Mutating an antibody Fv against a Pcc1-like subunit

The target, a KEOPS complex Pcc1-like subunit from a Thermoproteota archaeon: MEVTLSITIRIEGERSLIERIRNALLPDFISTILDDNVEIRGRKAVWKINLAAETISRLRAITNSMLRAISLALEIENILEGMEKDLNNKLNK

The starting Fv: VH: QVQLVQSGAEVKKPGSSVKVSCKASGGSFSMSRLIWVRQAPGQGLEWMGRITVLFDTTNYAQKFQGRVTITADKSTTTAYMELSSLRSEDTAVYYCARSRLGKFMRALGDWGQGTLVTVSS VL: DIQMTQSPSTLSASVGDRVTITCRASQSVLNFLAWYQQKPGKAPKLLIYKASSLQSGVPSRFSGSGSGTEFTLTISSLQPDDFATYYCQQAYYTPYTFGQGTKLEIK

Modelled complex:
Amino acid sequence: MEVTLSITIRIEGERSLIERIRNALLPDFISTILDDNVEIRGRKAVWKINLAAETISRLRAITNSMLRAISLALEIENILEGMEKDLNNKLNK
Amino acid sequence: QVQLVQSGAEVKKPGSSVKVSCKASGGSFSMSRLIWVRQAPGQGLEWMGRITVLFDTTNYAQKFQGRVTITADKSTTTAYMELSSLRSEDTAVYYCARSRLGKFMRALGDWGQGTLVTVSS
Amino acid sequence: DIQMTQSPSTLSASVGDRVTITCRASQSVLNFLAWYQQKPGKAPKLLIYKASSLQSGVPSRFSGSGSGTEFTLTISSLQPDDFATYYCQQAYYTPYTFGQGTKLEIK
Repeated sequence: MEVTLSITIRIEGERSLIERIRNALLPDFISTILDDNVEIRGRKAVWKINLAAETISRLRAITNSMLRAISLALEIENILEGMEKDLNNKLNK
Repeated sequence: QVQLVQSGAEVKKPGSSVKVSCKASGGSFSMSRLIWVRQAPGQGLEWMGRITVLFDTTNYAQKFQGRVTITADKSTTTAYMELSSLRSEDTAVYYCARSRLGKFMRALGDWGQGTLVTVSS
Repeated sequence: DIQMTQSPSTLSASVGDRVTITCRASQSVLNFLAWYQQKPGKAPKLLIYKASSLQSGVPSRFSGSGSGTEFTLTISSLQPDDFATYYCQQAYYTPYTFGQGTKLEIK
């Protein structure tokens, strides 16, 4: 039996955040990502990532790898936002 | 080797619609991204939109949003582009092109022969 | 939209010359950049993808370089078959825009 298994990961947020995350991830995952699209909605954006494989084991592996990379990118962005807040507080005092 | 054969030239009146077909043969149609690009006389190439066959997803350039519809029929391995509310500025050669999913960084490796659409009263 | 600007718009050269065409993006497109050749009355033909990878069947006198916002297409020794119009295209962010074209003419 021949099947294609696929998932779509949808990430919505501030346009600049979405663009930074995509810029960080896309070069490393371009062979794994079968398709992606960014829809701009003013200050917001939606990044849709399409993955597919012919086995559930393969799909799970590439999906987990992608989710881990996204999680790391978001964690880094959260750390940087905290550092920027600390700096701005010092400059305003 | 993927071959793309487009429907023939059309003459249309302003305000009407045109639907251009693009028959693909060879390769895997489901692993194809089909793109429509147009070229006005003496002008450059203009990206209009695409369909990703496997996921049945579309993306259109904002300039054409609301006037263009791109579809694909897996049973006939044919993509279609329909452009409505035609104006004289829509006179151009319309190309379909293909990129394979997961390869070539979305570059357009296969091109149809082009379809001239002339919009005149 | 990402604007792609080519220079020069027209280039006159002789057979055997080394020619260089430049493409600039209004923002970084990483290496998602392709080059196409188009002859009058014909569909474009892919030459280079991924900024520097040569498409199968394309002569090795063609090469591409660059990343980010600045890219070049080079023809090391111009042949009669190379007189055509050349387009760059970014494939990073939709719409996947083309440059305005560079017409390469016989001097």

The site spans a helical stretch of the target from R22 to T32, the strand residues L34, D35 and D36, and a neighbouring patch around T4, S6 and N50 to E54. Antibody residues are marked HC (heavy chain) or LC (light chain) and numbered sequentially along each chain; unmarked residues belong to the target. Every structure and binding effect here is computed, with nothing measured. Each design is compared with the parent sequence, the best one so far.

1. What does LC Y93N, in CDR-L3, do to complex formation? Formation is predicted to be favoured. The tyrosine lies against E19 and V38 and hydrogen-bonds to E19, whereas asparagine bonds to R22. HC R50 loses its bond to the D36 backbone. A smaller side chain may fit this polar edge better, and the mutation enters the parent sequence.

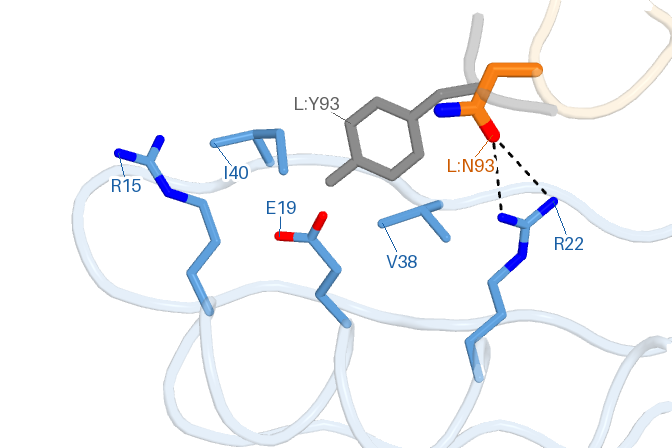
LC Y93N near target E19, R22 and V38, with the old side chain gray, the new one orange and target residues blue. The close-ups each come from a single predicted structure, whose polar contacts are dashed; the description keeps to bonds found in a majority of the models.

2. Could HC T57P with LC N93Q give a tighter hold? No, the predicted hold stays similar. Proline in CDR-H2 gives up threonine's hydrogen bond to D35, and glutamine only grazes R22. Neither bond seems essential, so the R22 bond may not be what distinguishes asparagine from tyrosine. The parent sequence stands.

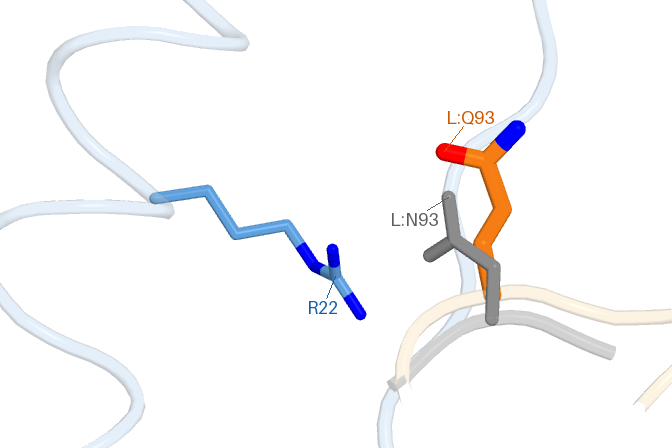
LC N93Q beside target R22.

3. Is complex formation favoured or disfavoured by HC R33Q, in CDR-H1? Favoured, by prediction. Both side chains hydrogen-bond to the L34 backbone. HC R50 regains its D36 backbone bond, and HC L101 now meets T32. Arginine's initial salt bridge to D35 is already absent in the parent sequence, so a neutral amide may do the remaining job without burying a charge. The mutation is kept.

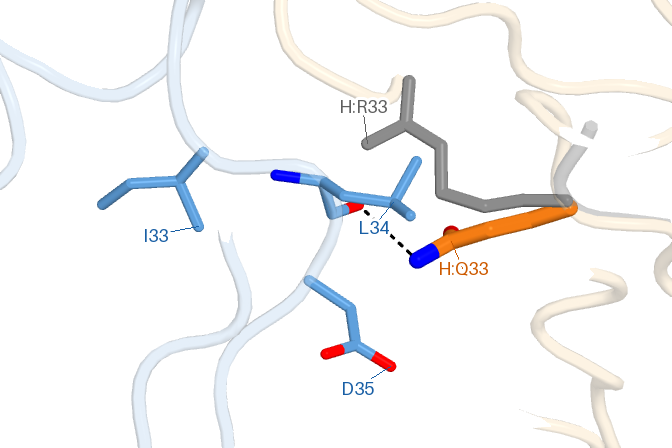
HC R33Q with target I33, L34 and D35.

4. Does HC G102D, in CDR-H3, help or hurt? It is predicted to hurt. Glycine brushes S31, while aspartate finds no lasting partner. The loop may need glycine's flexibility or small size to approach the helix, and glycine stays.

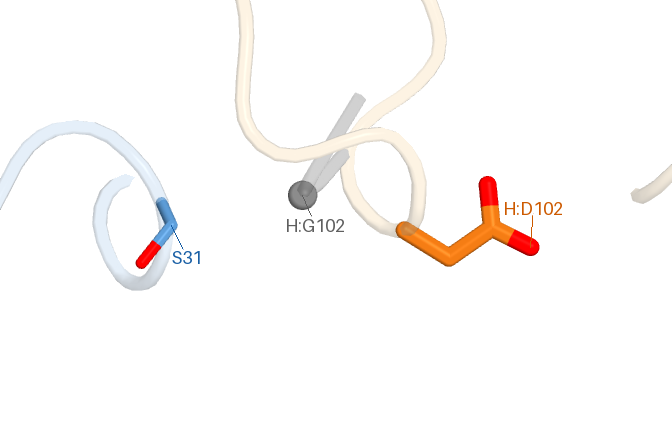
HC G102D near target S31.

5. Quick check on HC M31L, in CDR-H1: gain, loss or wash? A predicted wash. Methionine rests against A52, and the shorter, branched leucine only skims A52 and L34. That contact appears to matter little, and the parent sequence is unchanged.

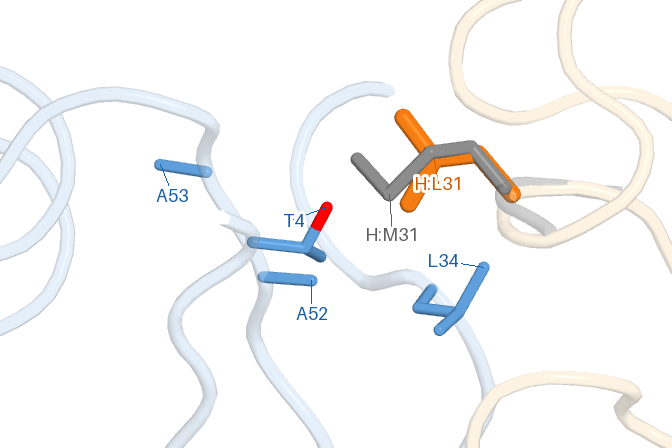
HC M31L among target T4, L34, A52 and A53.

6. How do HC M105G and LC A91L together affect complex formation? Formation is predicted to be favoured. In CDR-H3, methionine's packing against I30 gives way to glycine's light touch on I30 and S31. Neither residue at LC 91, in CDR-L3, makes steady contact with the target. The contacts do not explain the gain, and neither mutation can be credited alone. Both carry forward.

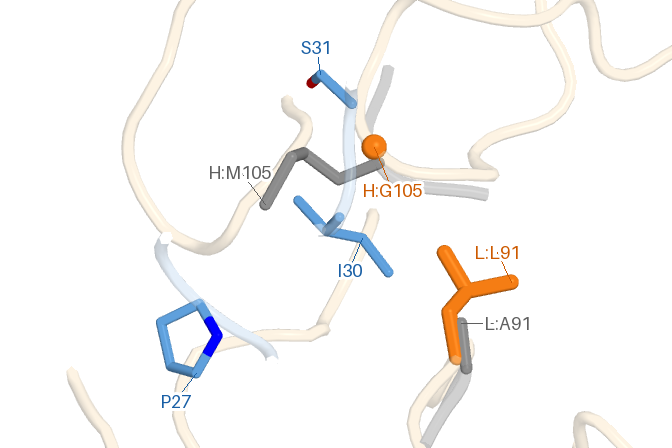
HC M105G and LC A91L with target P27, I30 and S31.

7. Could HC M31L tighten the hold of this new parent sequence? No, the modelled hold stays similar. Methionine lies across A52 and A53, while leucine leans on E54 instead. The patch seems to accept either hydrophobic side chain, and methionine remains.

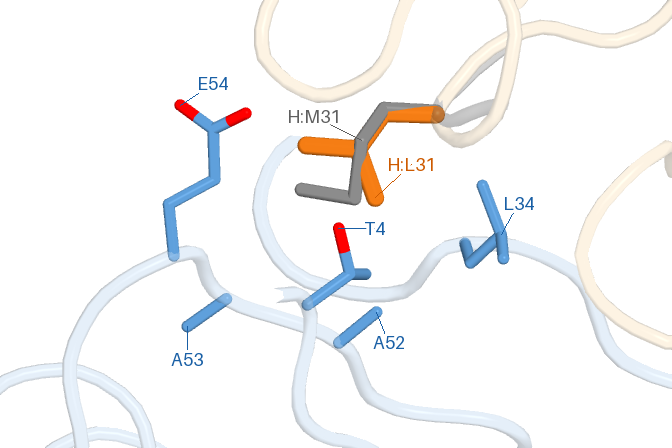
HC M31L near target A52, A53 and E54.

8. Is complex formation favoured or disfavoured by HC R106T, in CDR-H3? Disfavoured, in the model. Arginine forms a salt bridge with D36 and lies along I30, and the short, neutral threonine reaches neither. Those contacts probably outweigh any repulsion from nearby R22, so arginine is retained.

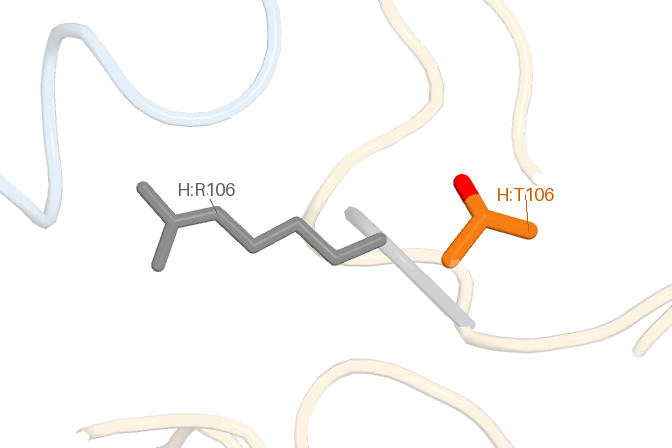
HC R106T, with the old binder laid onto the new pose and no target residue close enough to draw.

9. Does LC Y92Q, in CDR-L3, help or hurt? The prediction is that it hurts. Glutamine keeps the hydrogen bond to N23 and the bond from its own backbone to R22, but loses the ring's packing against N23. Hydrogen bonding alone seems insufficient here, and a flexible chain may fill the space less well than a ring. Tyrosine stays.

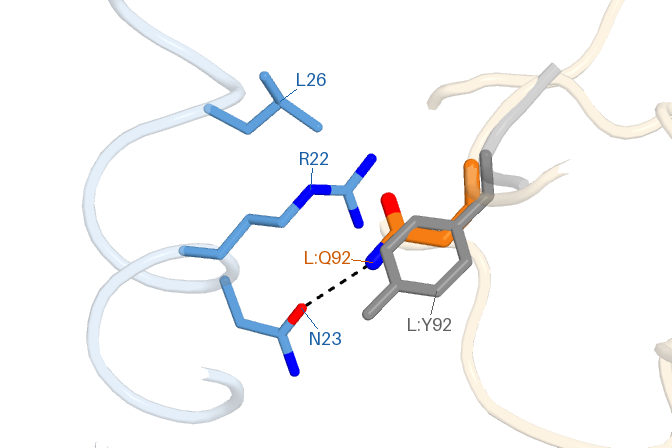
LC Y92Q with target R22, N23 and L26.

10. HC N59Q with LC Y92F: gain, loss or wash? A computed wash. The longer glutamine in CDR-H2 makes fuller contact with N37. Phenylalanine keeps the backbone bond to R22, loses the N23 bond and shifts its packing to L26. The hydroxyl may be dispensable, though the mutations could offset each other. Neither is adopted.

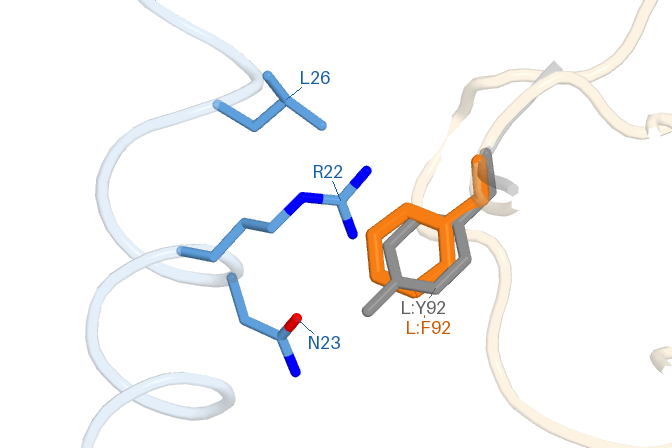
LC Y92F with target R22, N23 and L26.

11. What do HC S30H and HC S32I, both in CDR-H1, do to complex formation? They are predicted to leave it unaffected. Histidine turns a faint contact with T4 into packing and a hydrogen bond, while isoleucine loses serine's slight touch on L34. HC R50 gains a salt bridge to D35 and HC N59 a bond to N37, but HC L101 leaves L34. These changes may cancel, and the parent sequence stands.

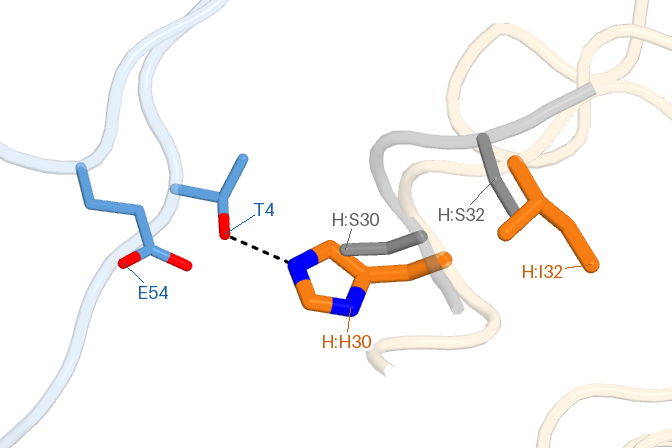
HC S30H and HC S32I near target T4 and E54.

12. Could HC F55G with LC L30G give a tighter hold? No, a far looser hold is predicted. Phenylalanine in CDR-H2 covers S6, L34 and N50, and leucine in CDR-L1 sits against N23 and P27. The glycines contact none of these, and HC Q33 loses its L34 backbone bond too. Stripping hydrophobic cover from both ends of the site is the likely cause, though each mutation's share is unknown. Both are dropped.

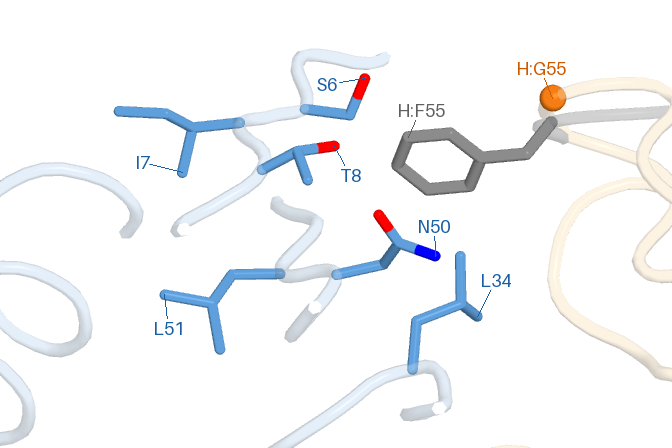
HC F55G facing target S6, L34 and N50.

13. Is complex formation favoured or disfavoured by LC Y92H? Neither; it is predicted to be unaffected. Histidine keeps the bonds to R22 and N23 without tyrosine's packing on N23, and HC N59 gains a bond to N37. Glutamine makes the same contacts here yet fares worse, so ring shape may matter in a way these contacts miss. Tyrosine remains.

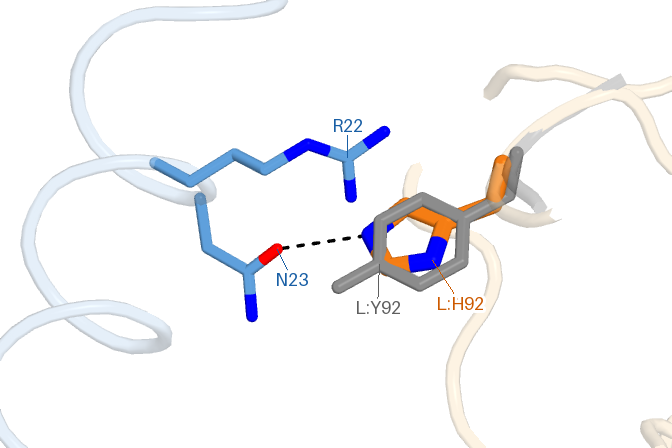
LC Y92H beside target R22 and N23.

14. Do HC T52V and LC F32L together help or hurt? They are predicted to help. Valine in CDR-H2 keeps threonine's packing against L34 and D35 but cannot hydrogen-bond to D35. Leucine in CDR-L1 holds L26 and I30 while releasing P27. Elsewhere, HC R50 gains a salt bridge to D35, the HC G105 backbone bonds to S31, and HC M31 reaches E54. The aliphatic pair may let the loops settle closer, though their effects cannot be separated. Both join the parent sequence.

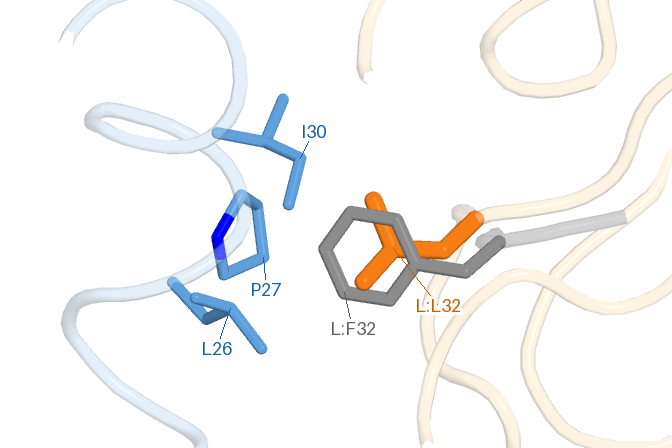
LC F32L against target L26, P27 and I30.

15. Is HC S32R a gain, a loss or a wash? A wash, as modelled. Serine grazes L34, and arginine finds no stable partner. HC M31 loses contact with T4 and E54, and LC K50 with I30, at no evident cost. This position seems to contribute little directly, and serine stays.

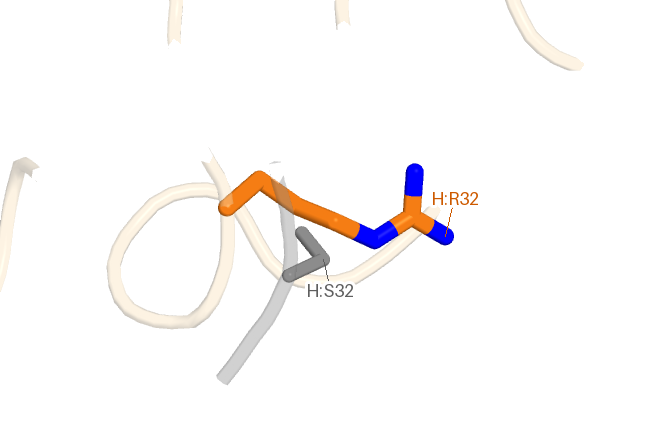
HC S32R, with no target residue close enough to draw.

16. How do HC L54M and LC Y92W together affect complex formation? Formation is predicted to be disfavoured. Methionine in CDR-H2 keeps T4 but trades L34 for A52. Tryptophan extends its packing to P27 and keeps the backbone bond to R22, but loses the side-chain bonds to R22 and N23. HC G105 also loses its S31 bond, and LC L30 leaves L26. The larger ring may crowd the helix, or the lost L34 contact may be responsible. Neither mutation is kept.

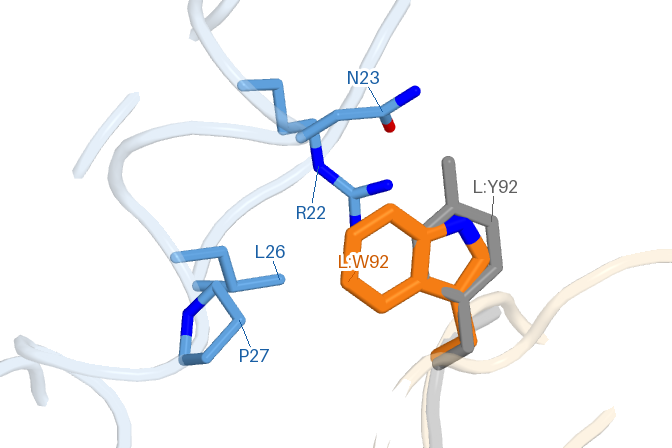
LC Y92W with target R22, N23, L26 and P27.

17. Could HC M31L with HC D56G give a tighter hold? No, the expected hold stays similar. Leucine retains only E54 from methionine's spread over T4, A52, A53 and E54. HC 56, in CDR-H2, stays clear of the target as either residue, and HC S28 gains a hydrogen bond to E54. Methionine's wider reach again appears dispensable, and the parent sequence stands.

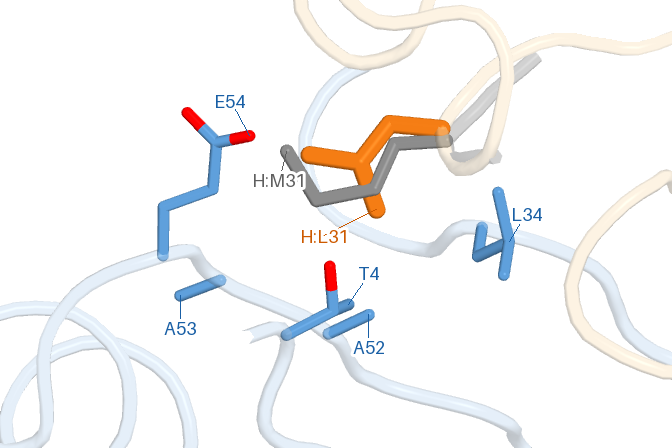
HC M31L among target T4, A52, A53 and E54.

The best sequence overall is design 14: VH: QVQLVQSGAEVKKPGSSVKVSCKASGGSFSMSQLIWVRQAPGQGLEWMGRIVVLFDTTNYAQKFQGRVTITADKSTTTAYMELSSLRSEDTAVYYCARSRLGKFGRALGDWGQGTLVTVSS VL: DIQMTQSPSTLSASVGDRVTITCRASQSVLNLLAWYQQKPGKAPKLLIYKASSLQSGVPSRFSGSGSGTEFTLTISSLQPDDFATYYCQQLYNTPYTFGQGTKLEIK

It carries HC R33Q, T52V and M105G with LC F32L, A91L and Y93N. It is predicted to bind far better than the starting Fv, through a confidently modelled interface.

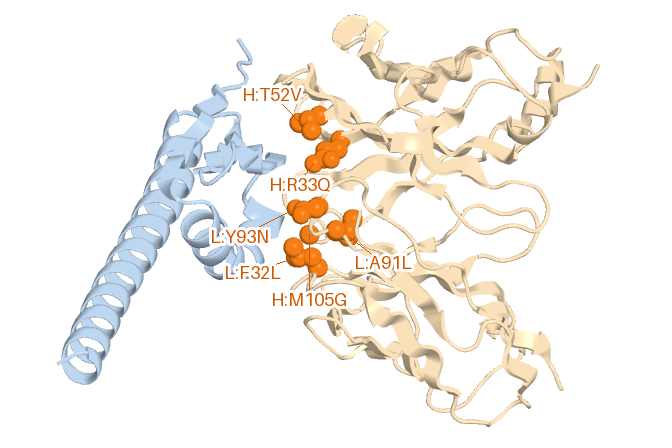
The whole final complex, with the target pale blue, the binder pale orange and side chains that differ from the start as orange spheres.

What does this target want from a binder? The predictions favour hydrophobic cover in two places: HC V52, L54, F55 and L101 around L34, and LC L30 and L32 over the helix from N23 to I30. They favour a neutral amide at HC 33 for the L34 backbone and a long positive side chain at HC 106 for D36, while HC R50 pairs with D35. Glycines at HC 102 and 105 let the backbone bond to S31. Beside R22 and N23, a modest ring suits LC 92, and an amide suits LC 93 better than tyrosine. HC 31 and 32 tolerate the substitutions tried.

The predictions argue against aspartate at HC 102, threonine at HC 106 and glutamine at LC 92, against pairing HC L54M with LC Y92W, and most strongly against cutting both HC F55 and LC L30 back to glycine.